# Nanobody design against a Bacillaceae glutaredoxin family protein

Target, a glutaredoxin family protein from Bacillaceae: MEQVTLFTITSCIDCYKMKQHLKVRNIPFVEVNVMEQPERLKDLIKVAGECQVPFLLKGKEVLFLEDLS

Starting nanobody, numbered sequentially along its chain: QVKLQESGGGLVQPGGSLRLSCASSVPVSSLIFTGWYRQAPGKQRELVAGIAMNGYTLYADSVKGRFTISRDDAKNTVFLQMNSLTTEDTAVYYCNALAHDYHHGVSYWGQGTQVTVSS

The two are predicted to dock like this:
Amino acid sequence: MEQVTLFTITSCIDCYKMKQHLKVRNIPFVEVNVMEQPERLKDLIKVAGECQVPFLLKGKEVLFLEDLS
Amino acid sequence: QVKLQESGGGLVQPGGSLRLSCASSVPVSSLIFTGWYRQAPGKQRELVAGIAMNGYTLYADSVKGRFTISRDDAKNTVFLQMNSLTTEDTAVYYCNALAHDYHHGVSYWGQGTQVTVSS
């Protein structure tokens, strides 16, 4: 199964809320803080067309909060 | 609110050089990421180069070794030095920045500057 990746920045309220939603739904994910791992911005921008945070990927597919039901 | 002003575009012959500037209304050192994107007619906008808050730089494969991004905190400006230009580099170049508003990353775009490489 493809990995779920959440792209975040430090001190980000919406990033925190997104993490809580994933945890409550028992959806495993890897957090990538782009301020700490800026090399990962290329992966994010390739899919999103620009830098967006928080941003949720599953493989090459963009996920939104409403998709997590 | 972050305002971005591009300059330095123009017409240049193949093999020539141009330097693009992106002036920011806020300290460029406070921006999480500043990037140059380009869009040629009929093509999708693509990242050309970017510089992160900590100074990390990244480049599209097509421009590596030819283009250099840099940040000048004293001038509050991000530069893109473009060398060895080819007709494939013809596009509108946009400056984009990701800023922090404590809720999420907020993206801001400049107006774009035309670069035309033609003999």
């Amino acid at each position: 199964m493809e990995q779920v990746t959440l792209f975040t920045i430090t001190s980000c309220i919406d990033c925190y809320k997104m993490k809580q939603h994933l945890k409550v739904r028992n959806i495993p994910f890897v957090e990538v803080n782009v301020m700490e791992q800026p090399e990962r911005l290329k992966d994010l921008i390739k899919v999103a067309g620009e830098c967006q945070v928080p941003f949720l990927l599953k493989g090459k597919e963009v996920l939104f909060l409403e998709d997590l039901s | 609110q972050v305002k971005l002003q591009e300059s330095g575009g123009g017409l240049v012959q193949p093999g020539g050089s141009l330097r693009l500037s992106c002036a920011s209304s806020v300290p460029v050192s406070s921006l999480i990421f500043t990037g140059w994107y380009r869009q040629a007619p009929g093509k999708q906008r693509e990242l050309v180069a970017g510089i992160a808050m900590n100074g990390y730089t990244l480049y599209a494969d097509s421009v590596k070794g030819r283009f250099t991004i840099s940040r000048d905190d004293a001038k509050n400006t991000v530069f893109l030095q473009m060398n060895s230009l080819t007709t494939e580099d013809t596009a509108v170049y946009y400056c984009n920045a990701l800023a922090h508003d404590y809720h999420h990353g907020v993206s801001y775009w400049g107006q774009g500057t035309q670069v035309t490489v033609s003999s």

Nothing here has been measured: all structures and effects on binding are computed predictions.

## Trial 1: p.Tyr102Pro

With p.Tyr102Pro in the binder's CDR3, predicted affinity stays about the same. Tyr102 makes a backbone-to-backbone hydrogen bond with target Ile13, and proline keeps it, which suggests that the aromatic ring is dispensable. Binder His100 also gains contact with target Ser11, and binder Ser107 a hydrogen bond to target Glu50, without evident benefit. The starting sequence remains the working design.

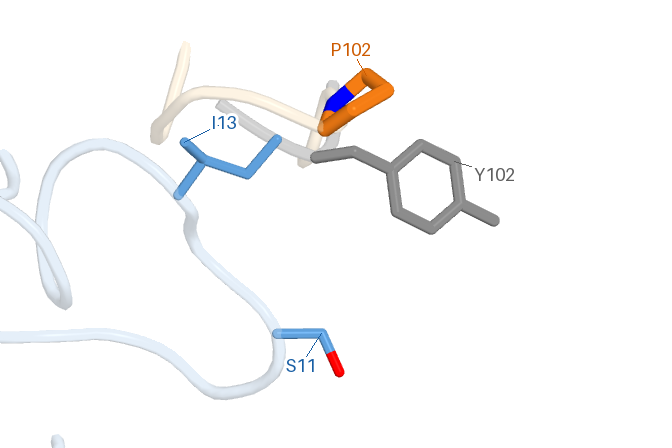
The p.Tyr102Pro replacement near Ser11 and Ile13, with the old side chain gray, the new one orange and target residues blue. Only one of the repeated predictions is pictured each time, with dashes for its possible hydrogen bonds; only those that persist from model to model count as bonds in the text.

## Trial 2: p.His103Thr

Compared with the working design, p.His103Thr in CDR3 is predicted to be roughly equivalent. Histidine rests against target Ile13 and forms a backbone hydrogen bond with target Asp14. Threonine gives up the packing but bonds to both through the backbone, apparently an even trade. His103 stays.

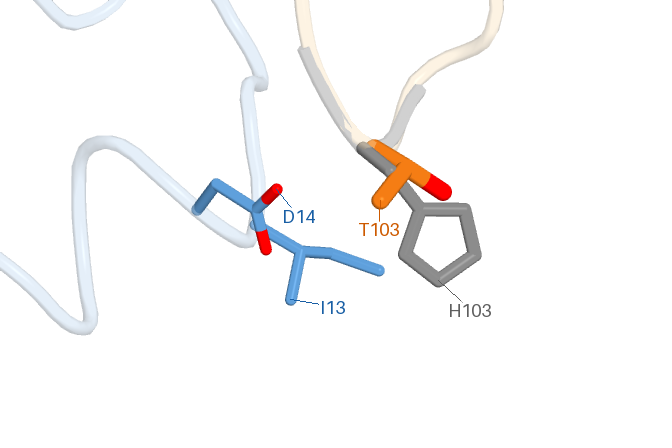
The p.His103Thr replacement with target Ile13 and Asp14.

## Trial 3: p.Leu98Asn

Following p.Leu98Asn in CDR3, modelled binding is essentially unaltered. Asparagine, close to leucine in size, keeps its contact with target Cys51 and adds a hydrogen bond to that residue's backbone. Binder Ser107 takes over from Trp109 in hydrogen bonding to target Glu50, while binder Ile32 leaves target Met35. Gains and losses seem to cancel, and Leu98 is retained.

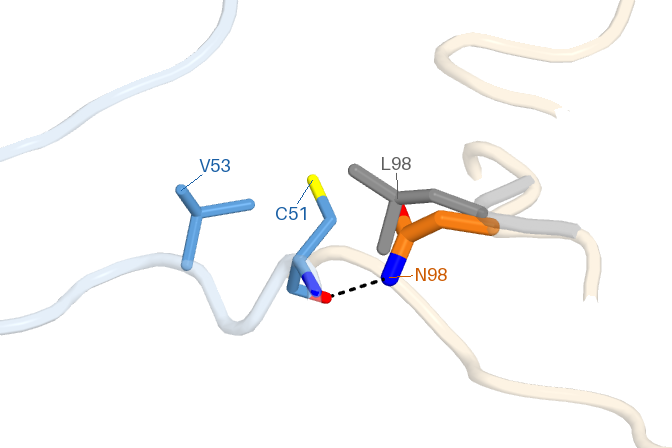
The p.Leu98Asn replacement with target Cys51 and Val53.

## Trial 4: p.Leu98Gly

The p.Leu98Gly variant is predicted to be a worse binder than the working design. Glycine only grazes target Cys51, and binder Ile32, Tyr37 and Ala52 lose their contacts with target Met35, Glu50 and Pro38, respectively, although Ser107 gains its bond to Glu50. Since asparagine is tolerated, filling this space probably matters more than being hydrophobic. The replacement is dropped.

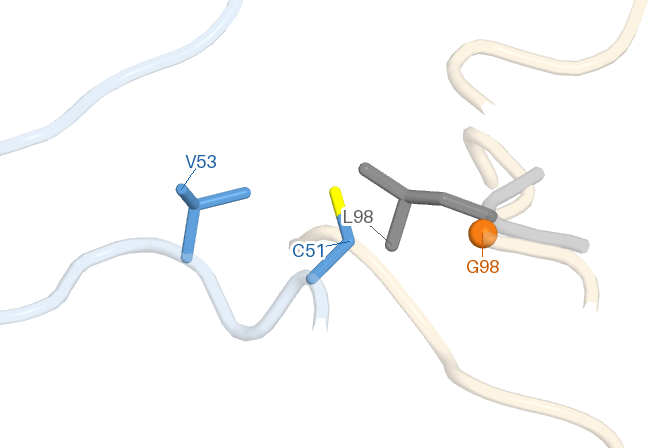
The p.Leu98Gly replacement with target Cys51 and Val53.

## Trial 5: p.Ser107Tyr

When p.Ser107Tyr is introduced into CDR3, the modelled complex is weaker. Serine sits lightly against target Glu50 and Cys51, whereas tyrosine reaches target Ala48. Binder Leu98 shifts from Cys51 to target Val53, and binder His104 gains target Gln52, but Tyr37 and Ala52 on the binder lose Glu50 and Pro38. The bulky ring may be unsettling the wider fit. Ser107 stays.

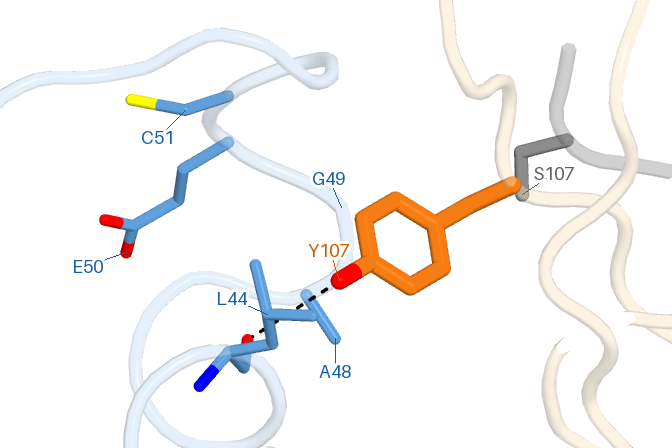
The p.Ser107Tyr replacement with target Leu44, Ala48, Gly49, Glu50 and Cys51.

## Trial 6: p.Ile32Arg

In CDR1, p.Ile32Arg makes the nanobody's predicted binding far worse. Isoleucine lies against target Ile9 and Met35, both nonpolar. With arginine, the complex cannot be modelled reliably, so there are no new contacts to interpret. A long, charged side chain is plausibly a poor match for that surface, and Ile32 is kept.

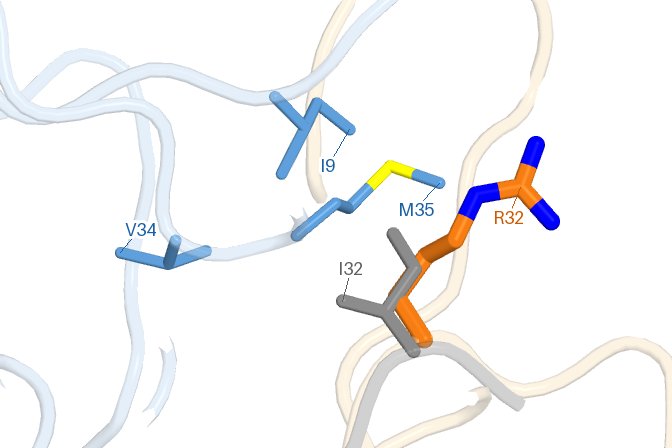
The p.Ile32Arg replacement with target Ile9, Val34 and Met35.

## Trial 7: p.Phe33Ser

With p.Phe33Ser, also in CDR1, affinity is expected to fall sharply. The phenylalanine ring spans a hydrophobic patch formed by target Leu41, Ile45 and Cys51. Serine reaches only Leu41, and binder Tyr37 loses target Glu50 as well. A small polar group presumably leaves much of the patch uncovered. The working design is unchanged.

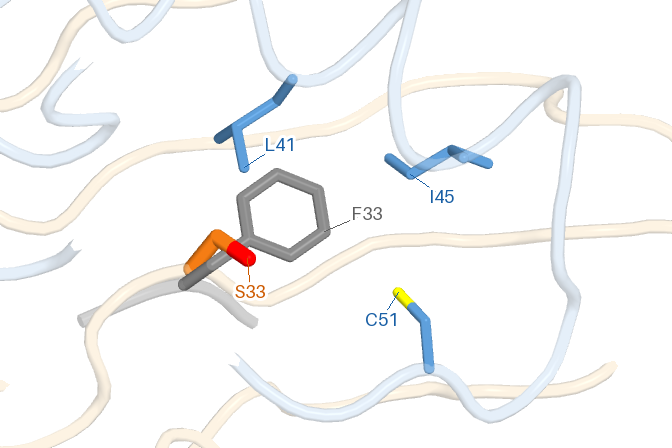
The p.Phe33Ser replacement with target Leu41, Ile45 and Cys51.

## Trial 8: p.Leu58Pro

Against the working design, p.Leu58Pro in CDR2 is predicted to bind more weakly. Leucine just brushes target Pro38 and Leu41, and proline makes no lasting contact. So small a loss hardly explains the result, though proline's rigid ring and missing amide hydrogen could disturb the local backbone. Leu58 stays.

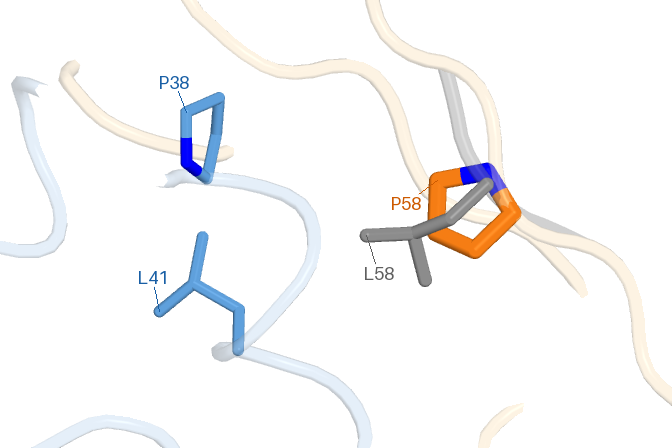
The p.Leu58Pro replacement with target Pro38 and Leu41.

## Trial 9: p.Phe33Gly

Following p.Phe33Gly, computed binding is greatly reduced. The CDR1 contacts with target Leu41, Ile45 and Cys51 all disappear, and binder framework residues Tyr37 and Trp109 both let go of target Glu50. A new contact between binder His104 and target Gln52 does not make up for this. The ring seems to support its neighbours' contacts as well as its own, and it is retained.

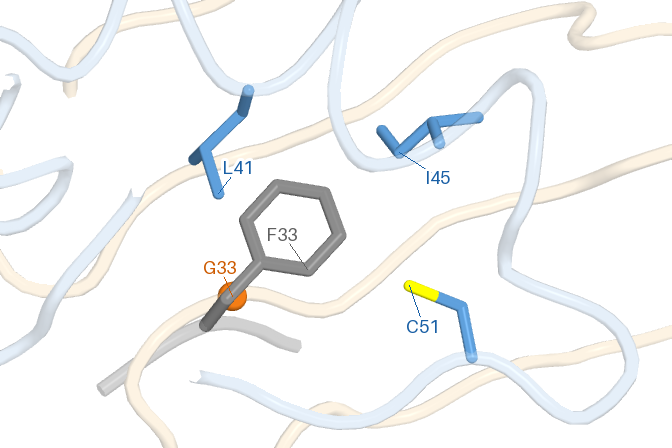
The p.Phe33Gly replacement with target Leu41, Ile45 and Cys51.

## Trial 10: p.Tyr56Thr

The CDR2 variant p.Tyr56Thr is predicted to be a better binder than the working design. Tyrosine lies against target Pro38 and Glu39. Threonine keeps only Pro38, and binder Leu58 now meets Glu39. A compact side chain may let CDR2 settle more comfortably against this helix. Thr56 is carried into the working design.

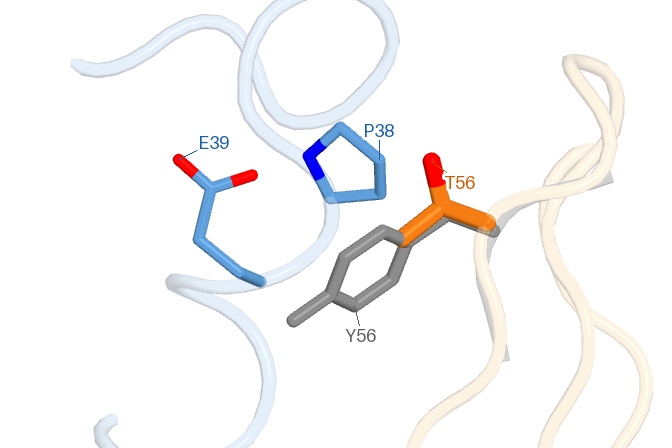
The p.Tyr56Thr replacement with target Pro38 and Glu39.

## Trial 11: p.His100Glu

When p.His100Glu is introduced into CDR3, the predicted complex is weaker. In the working design, histidine contacts target Ile9 and Cys12 and hydrogen bonds to the backbone of target Thr10 and Ser11. Glutamate retains only Ile9, and binder His103 loses its packing against target Ile13. Histidine can donate hydrogen bonds and a charged carboxylate cannot, which may explain the poorer grip on this loop. His100 stays.

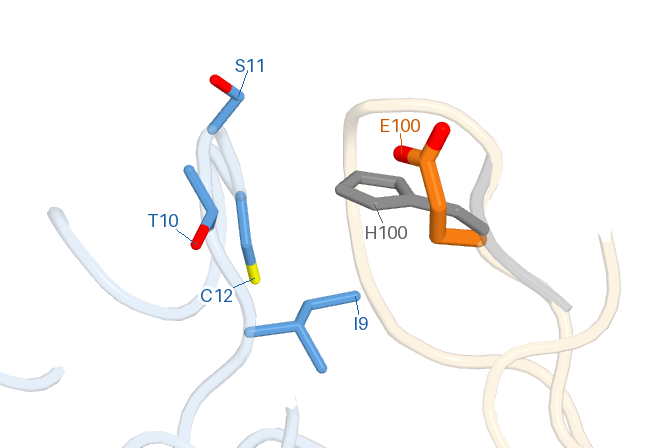
The p.His100Glu replacement with target Ile9, Thr10, Ser11 and Cys12.

## Trial 12: p.His104Arg

In CDR3, p.His104Arg makes the nanobody bind better in the model. Histidine touches target Asp14 and hydrogen bonds to it; arginine keeps the contact and forms a salt bridge. Pairing a dependable positive charge with the carboxylate probably outweighs the loss of binder His100's contact with target Cys12. Arg104 joins Thr56 in the working design.

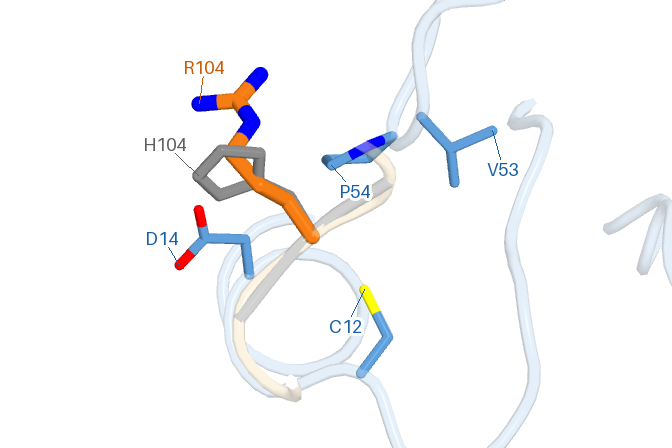
The p.His104Arg replacement with target Cys12, Asp14, Val53 and Pro54.

## Trial 13: p.Ser107Ala

With p.Ser107Ala, predicted affinity decreases. Serine lightly touches target Glu50 and Cys51, and alanine only Cys51, a difference too small to explain much. Serine's hydroxyl does bond to Glu50 in some earlier variants, so, given the tyrosine result, this position may prefer something both small and polar. Ser107 is kept.

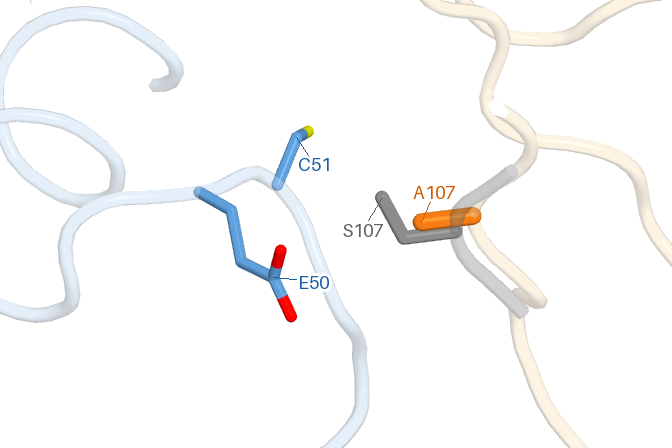
The p.Ser107Ala replacement with target Glu50 and Cys51.

## Trial 14: p.Thr56Met

Relative to the working design, p.Thr56Met is expected to bind more weakly. Threonine contacts target Pro38 alone, while methionine extends to Glu39, as tyrosine did. Both larger residues fare worse than threonine despite touching more of the target, which supports a preference for compactness here. Thr56 stays.

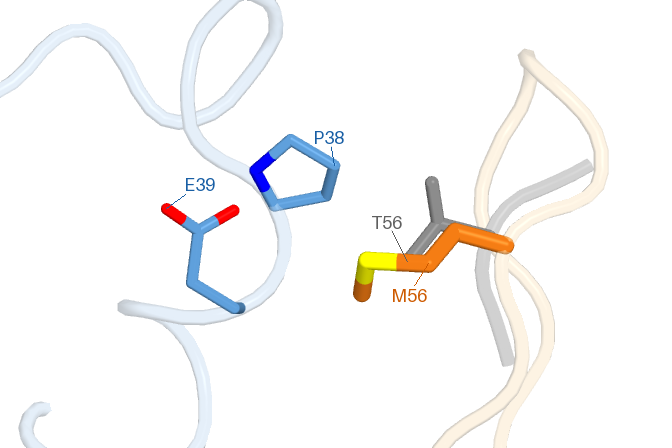
The p.Thr56Met replacement with target Pro38 and Glu39.

## Trial 15: p.Phe33Asn

Following p.Phe33Asn, modelled binding is much reduced. Asparagine keeps target Leu41 but loses Ile45 and Cys51, and the surrounding contacts rearrange. Binder Tyr37 bonds to the Ile45 backbone, binder Asn54 replaces Ala52 against target Pro38, binder Leu98 moves from Cys51 to target Leu44, and binder Leu58 leaves target Glu39. As with serine and glycine, the likely cost is the missing hydrophobic bulk. Phe33 remains.

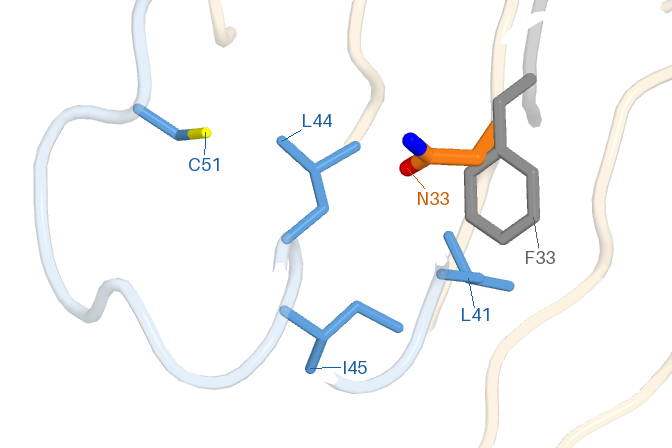
The p.Phe33Asn replacement with target Leu41, Leu44, Ile45 and Cys51.

## Trial 16: p.Tyr102Met

The p.Tyr102Met variant is predicted to be about as good a binder as the working design. Methionine skims target Ser11, Cys12 and Ile13, and the backbone hydrogen bond to Ile13 passes from binder position 102 to His103. As with proline, a bond to Ile13 survives and the side chain seems to matter little. The replacement is not adopted.

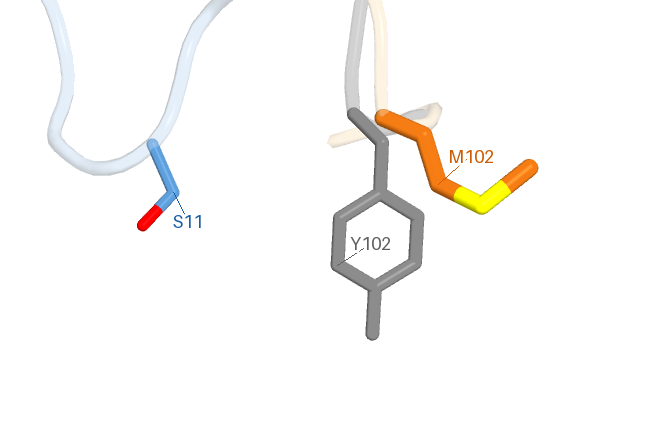
The p.Tyr102Met replacement with target Ser11.

## What this target wants from a binder

The best design overall carries p.Tyr56Thr and p.His104Arg. It is predicted to bind far better than the starting nanobody, with a confidently modelled interface.

Final sequence: QVKLQESGGGLVQPGGSLRLSCASSVPVSSLIFTGWYRQAPGKQRELVAGIAMNGTTLYADSVKGRFTISRDDAKNTVFLQMNSLTTEDTAVYYCNALAHDYHRGVSYWGQGTQVTVSS

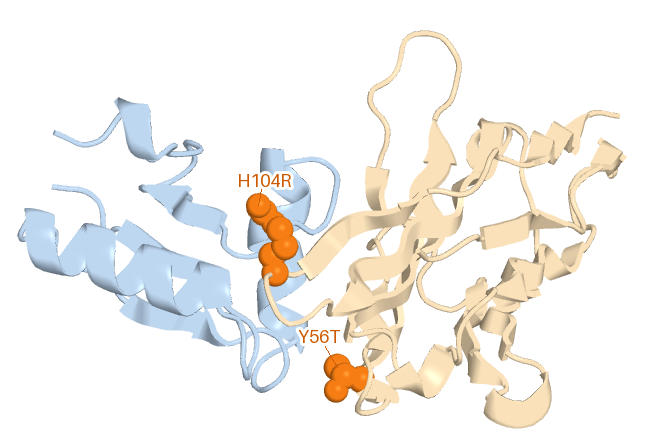
The whole final complex, with the target pale blue, the binder pale orange and the changed side chains, Thr56 and Arg104, as orange spheres.

The predictions favor hydrophobic anchors in CDR1: a large ring at binder position 33 over target Leu41, Ile45 and Cys51, and a nonpolar side chain at 32 against target Ile9. They disfavor small or polar residues at 33 and arginine at 32, the most costly replacements tried. In CDR2, they prefer compact threonine to tyrosine or methionine at 56, beside target Pro38, and leucine to proline at 58.

In CDR3, they favor arginine at 104 to pair with target Asp14, and histidine over glutamate at 100 to hydrogen bond to the backbone of target Thr10 and Ser11. Position 98 appears to need a medium-sized side chain against target Cys51, with leucine or asparagine serving and glycine falling short. At 107, serine does better than either alanine or tyrosine. Positions 102 and 103 tolerate the replacements tried, probably because their hydrogen bonds to target Ile13 and Asp14 use the backbone.

Other binder contacts go untested, including Gly105 with the backbone of target Val53, Met53 with target Met35, and framework Tyr37, Leu47 and Trp109 around target Ile45 and Glu50. Across the positions tested, the predictions favor matching size and chemistry to each patch over simply adding contacts.